Target, a cyanovirin-N domain-containing protein from Pezizomycotina fungi (possibly one domain of it): MSFHGSATSIRVEDRSTLKAMLSNPDGEEIHCEIDLNSCIGNNNGCFEWGGENFAYTAHPDEPITFNLEGDDQVPVLRACLQDNEGNYHWRDINLAERIGNNGGEFCFN

Starting design, a 92-residue minibinder: DAYFNSLSPEDRERELRNRAFYRFIRRLMQEFVRRFGDDRAAMRAALEREARENGYELTESPAPPGVGTVNVNQFLRAAEQLRRQQQRRQQQ

Here is the predicted structure of the unmutated complex.
């Protein structure tokens, strides 16, 4: 389990800001945020871990959405990303793949 | 727009601000790459003027900016990425 197993109130605000209450080692829940533009990019219309600025390449009039999905309640971000030819594609990415909780703060692994 | 209509009034207002901000960013990136190419200093100066005229803040901080604040280095890197994509298409 990445960050979502130790987090509550998980949401994405303002198209690119992941927010949650994260547990720290003392058992406190802390309001935390991370800008997904700092660690997620767009490679020819597909999400790319380790890239940047994915939200700048999304269709501005289509939503960027976040939901806990499936039986495992995994944290999925969805966006309509532009490819190198200018076409838009709906894509998803599981944020638990590379986002973690490091002592009550988000980290990109 | 079913997504938009599902939002509370407060969330609809936020969504409209977000869409306007990202339209501004997209428009500037496309225009600046065309006008300035790789001249980052000229882009920076134009970005400062455009942000002021549209009521947006600028930051150079590595901390995440909110909607309505433009990180200058983030914008310049995104513009460079768009320029390289356009160059690859022209090579075809």
């Amino acid at each position: 389990m990445s960050f979502h197993g130790s987090a509550t109130s998980i949401r994405v605000e303002d198209r690119s800001t992941l927010k949650a209450m994260l547990s720290n080692p003392d058992g406190e829940e802390i309001h935390c945020e991370i800008d997904l533009n700092s660690c997620i990019g767009n490679n020819n219309g597909c999400f790319e871990w380790g890239g940047e600025n994915f939200a700048y390449t999304a269709h501005p009039d289509e939503p960027i959405t976040f939901n806990l999905e499936g039986d495992d309640q995994v944290p999925v971000l969805r966006a309509c990303l532009q490819d190198n030819e200018g076409n838009y594609h709906w894509r998803d990415i599981n944020l638990a793949e590379r986002i973690g909780n490091n002592g009550g703060e988000f980290c990109f692994n | 727009d079913a997504y938009f209509n599902s939002l509370s009034p407060e969330d609809r207002e936020r969504e409209l601000r977000n869409r306007a901000f990202y339209r501004f960013i997209r428009r500037l990136m496309q225009e600046f790459v065309r006008r300035f190419g790789d001249d980052r200093a000229a882009m920076r100066a134009a970005l400062e003027r455009e942000a002021r005229e549209n009521g947006y803040e600028l930051t150079e901080s590595p901390a995440p900016p909110g909607v309505g604040t433009v990180n200058v280095n983030q914008f310049l890197r995104a513009a460079e990425q768009l320029r390289r994509q356009q160059q690859r298409r022209q090579q075809q």

The target site surrounds Ala55, Tyr56 and Pro60 with polar and charged residues, including Asp14, Arg15, Glu52, Asn53 and Asp61. The binder meets it mainly through helices 2 and 4.

All structures and outcomes here come from computation, and none is measured. Each variant alters the running best binder and is compared with it; changes carry forward only where stated.

## Variant 1

How would P65K change the interaction with the target?

Result: It is predicted to strengthen it, and P65K carries forward. Binder loop residue Pro65 has no lasting contact, Lys65 only grazes target Asp35, and binder Pro64 leaves that aspartate. These contacts do not explain the gain.

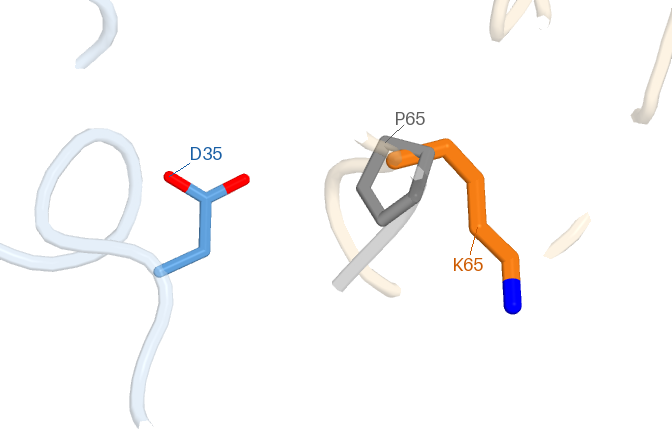
P65K near target Asp35, with the old side chain gray, the new one orange and the target blue. In every panel, a dashed line is a polar contact in that particular model; the text goes by what most predictions agree on, which may be fewer bonds.

## Variant 2

Does binding rise after P64H and A79V?

Result: Yes, predicted binding rises, and both changes carry forward. Binder Pro64 rests against target Asn37 and Ser38, whereas His64 finds no stable partner. Position 79, in binder helix 4, has none before or after. The benefit may be indirect: binder Glu15 gains a salt bridge to target Arg15, and binder Arg26 reaches target Pro60.

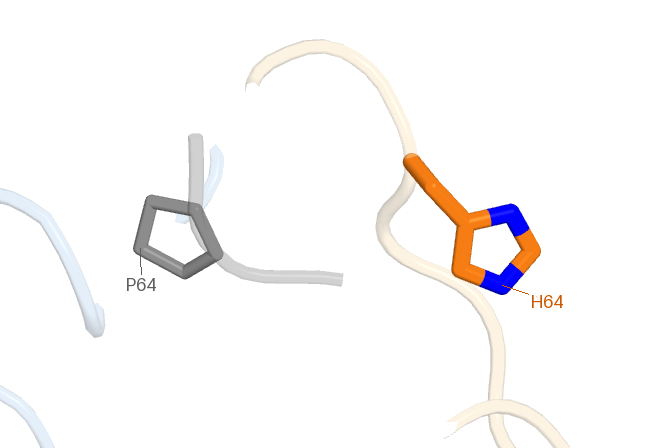
P64H, with the old binder overlaid on the new pose and no target residue near enough to draw.

## Variant 3

Is binding worse or better with Y22E?

Result: Far worse, in the prediction. Tyr22, in binder helix 2, lies against target Arg15, Ala55, Tyr56 and Pro60. With Glu22, the binder cannot be placed reliably. A charged carboxylate is probably a poor substitute for a ring covering this largely nonpolar patch.

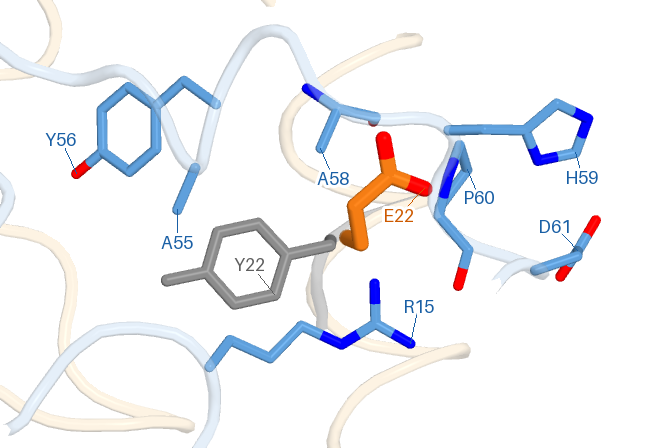
Y22E overlaid on the earlier pose, near target Arg15, Ala55, Tyr56 and Pro60.

## Variant 4

What verdict would you give Y22R with V67E?

Result: Unfavourable; predicted binding goes down. Binder Arg22 hydrogen-bonds to the backbone of target Pro60, but loses target Ala55 and Tyr56 and brings positive charge beside target Arg15. In the binder loop, Glu67 trades valine's contact with target Asp14 for a salt bridge to that arginine. The binder shifts, and the new bonds apparently fail to compensate.

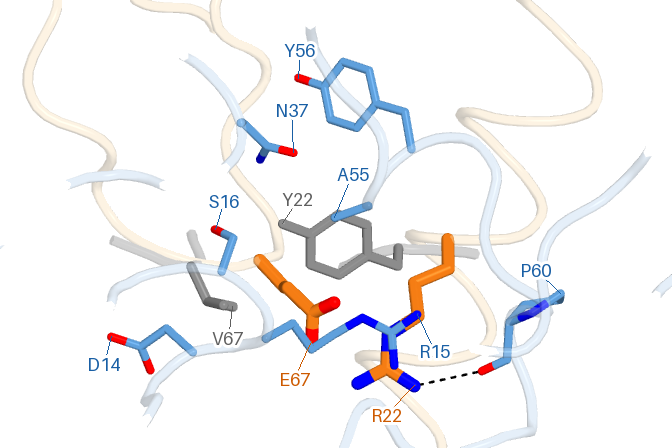
Y22R and V67E near target Asp14, Arg15, Tyr56 and Pro60.

## Variant 5

How would N18R and R77N change the interaction?

Result: They are predicted to weaken it greatly. Asn18, in binder helix 2, hydrogen-bonds to target Asp14, while Arg77, in helix 4, forms a salt bridge with target Glu52. The variant has no trustworthy placement, and disrupting either pairing could be responsible.

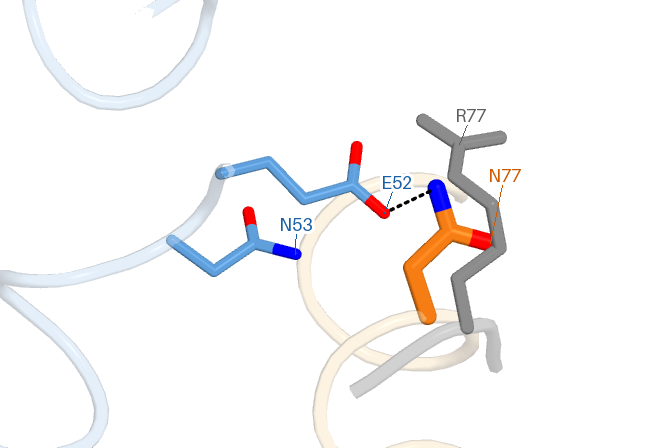
R77N near target Glu52 and Asn53.

## Variant 6

Does binding rise after Y22N and V67M?

Result: No, predicted binding falls sharply, leaving the bound arrangement uncertain. Asparagine is probably too small and polar to replace the ring of binder Tyr22. The effect of replacing binder Val67, beside target Asp14, cannot be separated out.

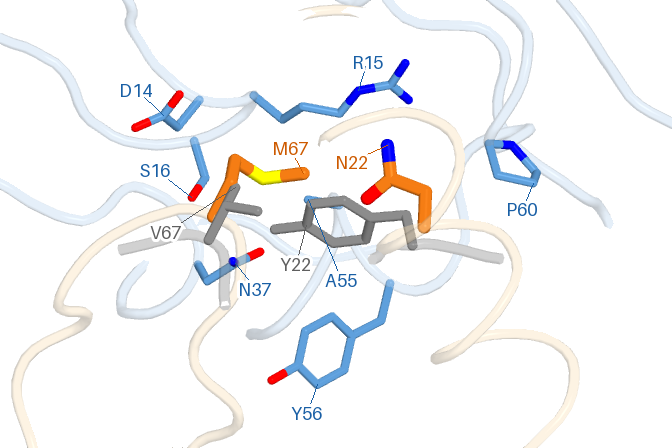
Y22N and V67M overlaid on the earlier pose, near target Asp14, Arg15, Tyr56 and Pro60.

## Variant 7

Is binding worse or better with Y22D and R26E?

Result: Far worse, as modelled. Binder Tyr22 and Arg26, a helical turn apart, both touch target Pro60. Two carboxylates plausibly suit that nonpolar ring poorly, though no dependable complex emerges to show it.

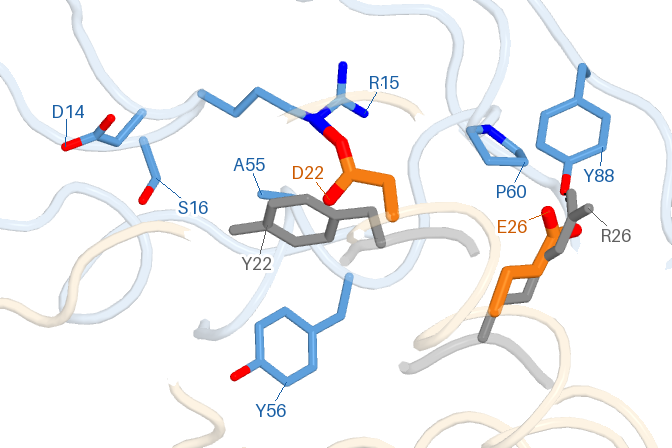
Y22D and R26E near target Arg15, Tyr56, Pro60 and Tyr88.

## Variant 8

What verdict would you give Y3I?

Result: Unfavourable; computed binding goes down. In binder helix 1, Ile3 touches target Pro63 just as Tyr3 does. However, binder Glu15 loses target Arg15, and binder Arg19 loses target Asp61, so the larger ring may help position helix 2.

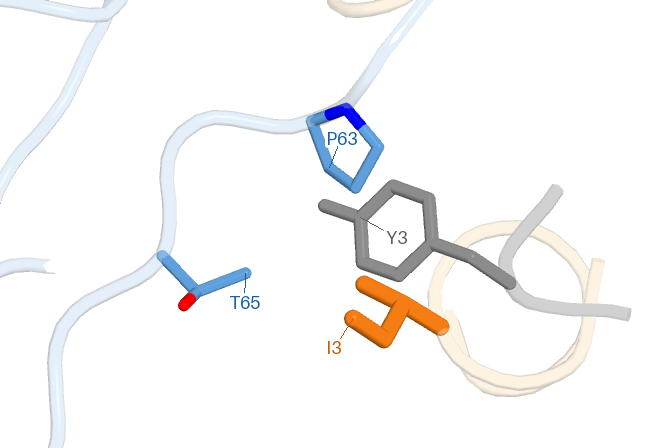
Y3I near target Pro63 and Thr65.

## Variant 9

How would R19F and I25Q change the interaction?

Result: They are expected to weaken it greatly. In binder helix 2, Arg19 touches target Asp61, whereas Phe19 spreads across target Pro60 through Pro63. Binder Gln25 keeps isoleucine's contact with target Tyr56 and adds a hydrogen bond. Yet binder Tyr22 comes away from target Tyr56 and Pro60, which may outweigh these additions.

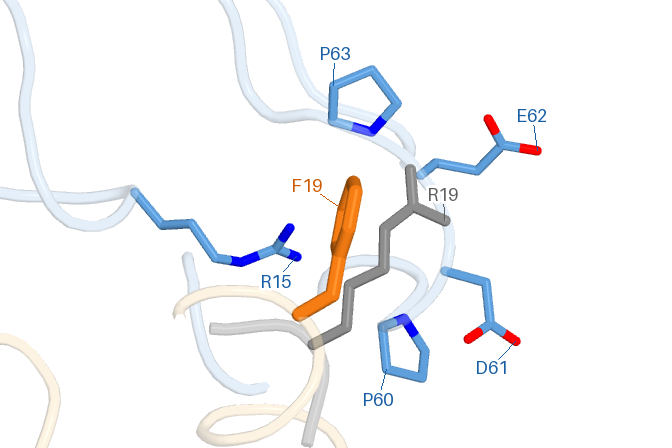
R19F near target Arg15, Pro60, Asp61, Glu62 and Pro63.

## Variant 10

Does binding rise after R23M and Q85D?

Result: No, modelled binding falls steeply. Met23, in binder helix 2, still touches target Pro60 but lacks arginine's salt bridge to target Asp61. Asp85, in binder helix 4, retains glutamine's contact with target Asn84. Binder Tyr22 also loses target Pro60. The missing bridge is a plausible cause, but either change could contribute.

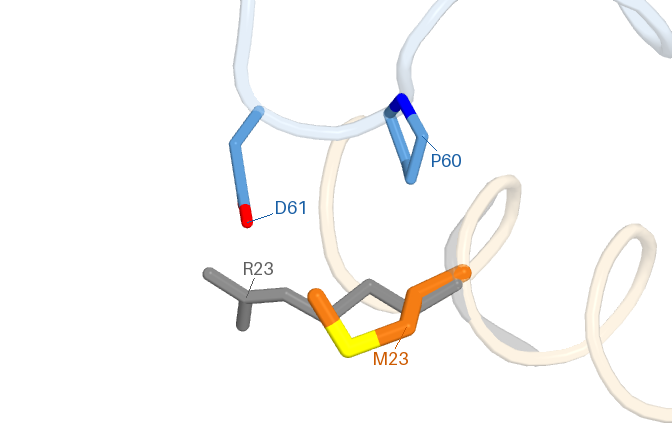
R23M near target Pro60 and Asp61.

## Variant 11

Is binding worse or better with R23Y?

Result: Far worse, by prediction. Binder Tyr23 lies against target Pro60 and Asp61, replacing the salt bridge with a hydrogen bond, and binder Tyr22 again loses that proline. Together with the methionine variant, this suggests that position 23 needs positive charge as well as packing.

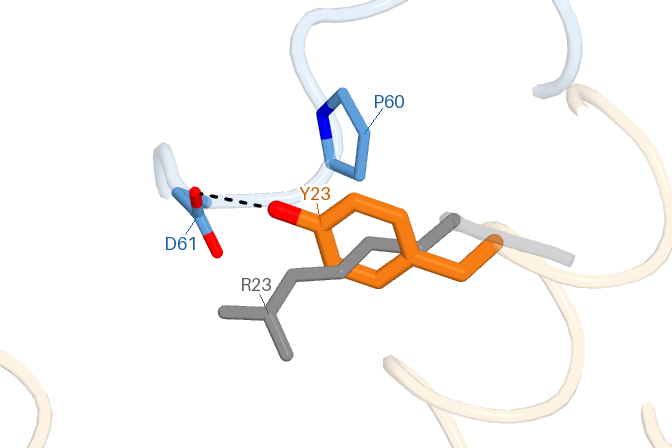
R23Y near target Pro60 and Asp61.

## Variant 12

What verdict would you give N18R with R83Q?

Result: Strongly unfavourable; predicted binding drops, and no reliable placement emerges. Binder Asn18 hydrogen-bonds to target Asp14, while Arg83, in binder helix 4, has no lasting contact. Suspicion falls on a bulky arginine at 18, shared with variant 5, but N18R is never tested alone.

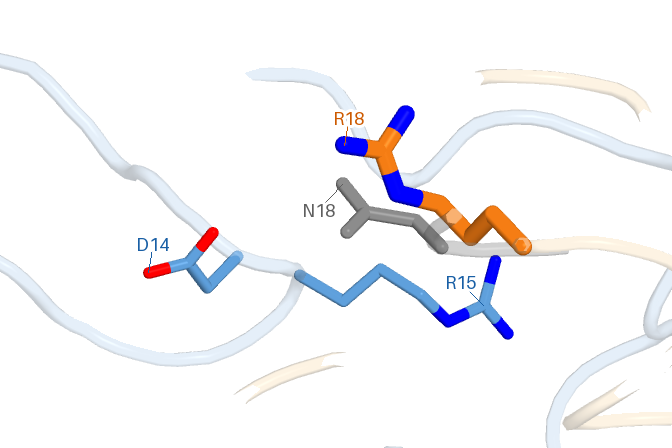
N18R near target Asp14 and Arg15.

## Variant 13

How would R88G change the interaction?

Result: It likely wouldn't change predicted binding, and the running best stands. Arg88, in binder helix 4, only brushes target Asn84, so little seems lost when glycine gives up that contact.

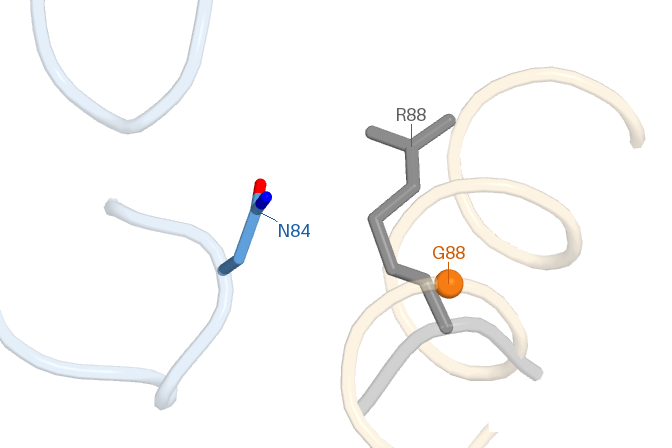
R88G near target Asn84.

## Variant 14

Does binding rise after D1E and E15S?

Result: No, computed binding falls. Neither acid at the binder's first position engages the target. In binder helix 2, Ser15 lacks glutamate's salt bridge to target Arg15, while binder Arg19 and Tyr22 lose target Asp61 and Pro60, respectively. These losses may account for the decline, though neither change is isolated.

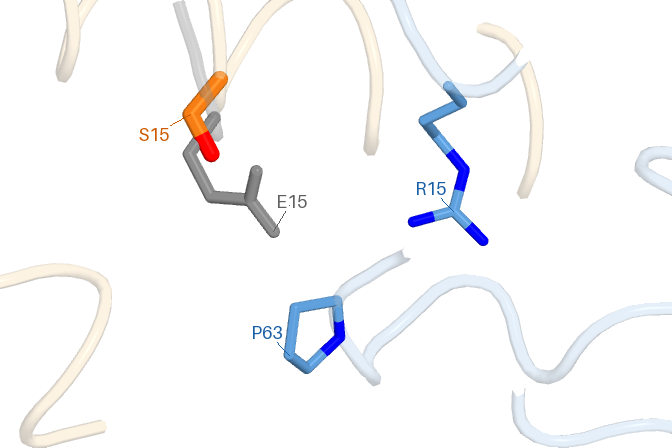
E15S near target Arg15 and Pro63.

## Variant 15

Is binding worse or better with Y22R alone?

Result: Far worse, as predicted. The binder shifts, and its Arg22 again abandons target Ala55 and Tyr56 while sitting near positively charged target Arg15. Variant 4 suffers less, suggesting that V67E softens the damage through its salt bridge to that target arginine.

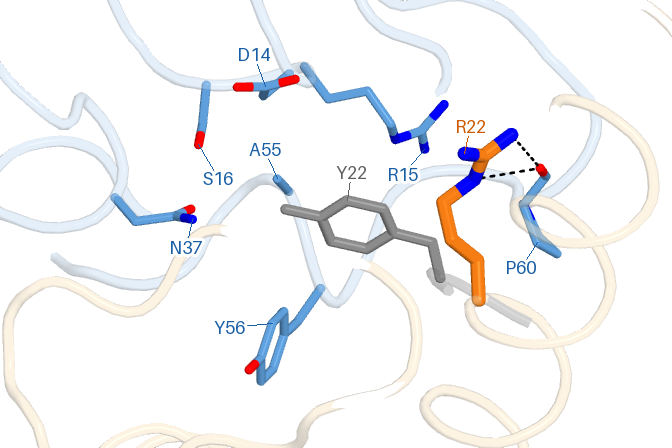
Y22R near target Arg15, Ala55, Tyr56 and Pro60.

## Variant 16

What verdict would you give R26S with M29L?

Result: Favourable; predicted binding goes up, and both changes carry forward. In binder helix 2, Ser26 gives up arginine's contact with target Pro60, and Leu29 replaces methionine against target Tyr56. Binder Arg19 gains a hydrogen bond to the backbone of target Asp61, while binder Glu15 loses its salt bridge. The less flexible leucine may suit the ring better, but neither change can be credited alone.

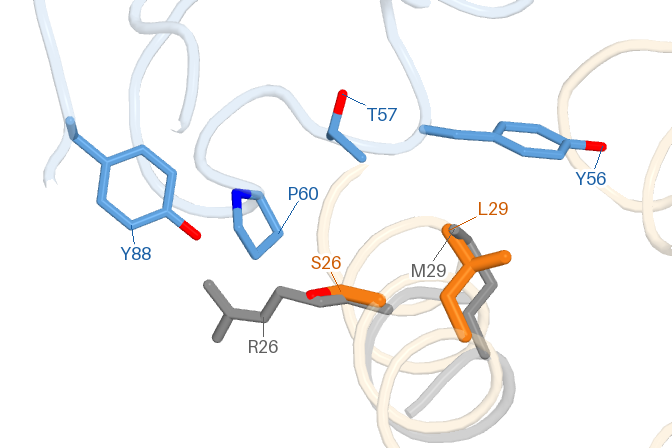
R26S and M29L near target Tyr56, Thr57, Pro60 and Tyr88.

## Variant 17

How would R14N and Y22V change the interaction?

Result: They are predicted to weaken it greatly, with no credible bound arrangement. In the running best, Arg14 of binder helix 2 forms salt bridges with target Glu13 and Asp14, despite nearby target Lys19. Asparagine lacks that charge, and valine, though nonpolar, probably cannot span the patch under binder Tyr22. Either loss could matter.

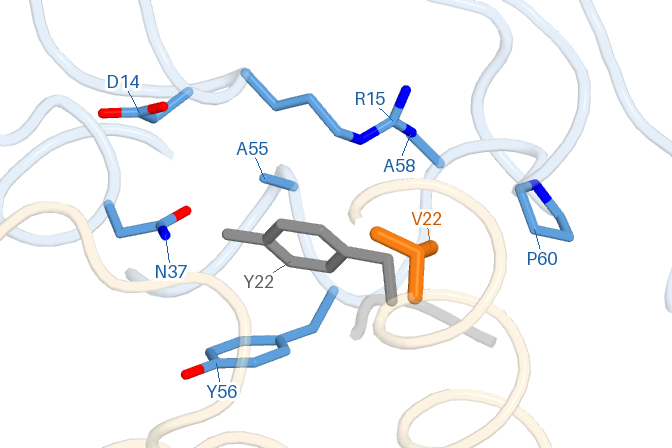
Y22V overlaid near target Arg15, Ala55, Tyr56 and Pro60.

## What does this target want from a binder?

The overall best design carries R26S, M29L, P64H, P65K and A79V, and is predicted to bind far better than the start: DAYFNSLSPEDRERELRNRAFYRFISRLLQEFVRRFGDDRAAMRAALEREARENGYELTESPAHKGVGTVNVNQFLRAVEQLRRQQQRRQQQ

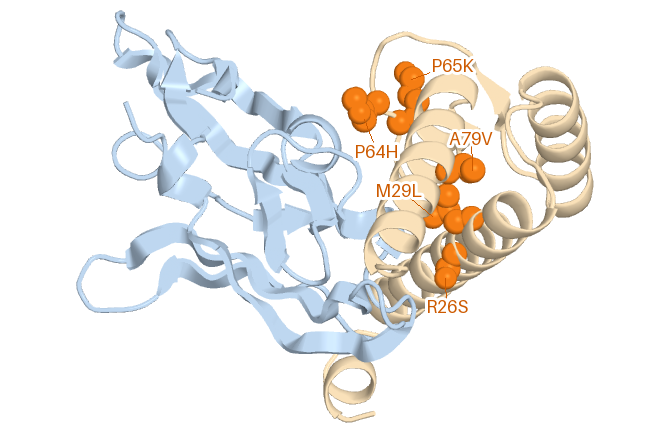
The final complex, with the target pale blue, the binder pale orange and side chains that differ from the start as orange spheres.

The predictions favour tyrosine at binder position 22, spanning target Arg15, Ala55, Tyr56 and Pro60, and arginine at 23, paired with target Asp61. They also prefer tyrosine to isoleucine at binder position 3. In the confidently modelled final interface, the binder's nonpolar Ile25, Leu29 and Ala78 surround target Tyr56, and its Gln74 hydrogen-bonds to target Asn53 and Tyr56.

Around this core, the predictions favour complementary polar groups, on the weaker evidence of paired changes: binder Arg14 and Asn18 facing target Asp14, and binder Arg77 facing target Glu52, which binder His64 also reaches in the final model.

They disfavour charged or small side chains at binder position 22, loss of the positive charge at 23, and changes that add contacts while pulling binder Tyr22 away from target Pro60.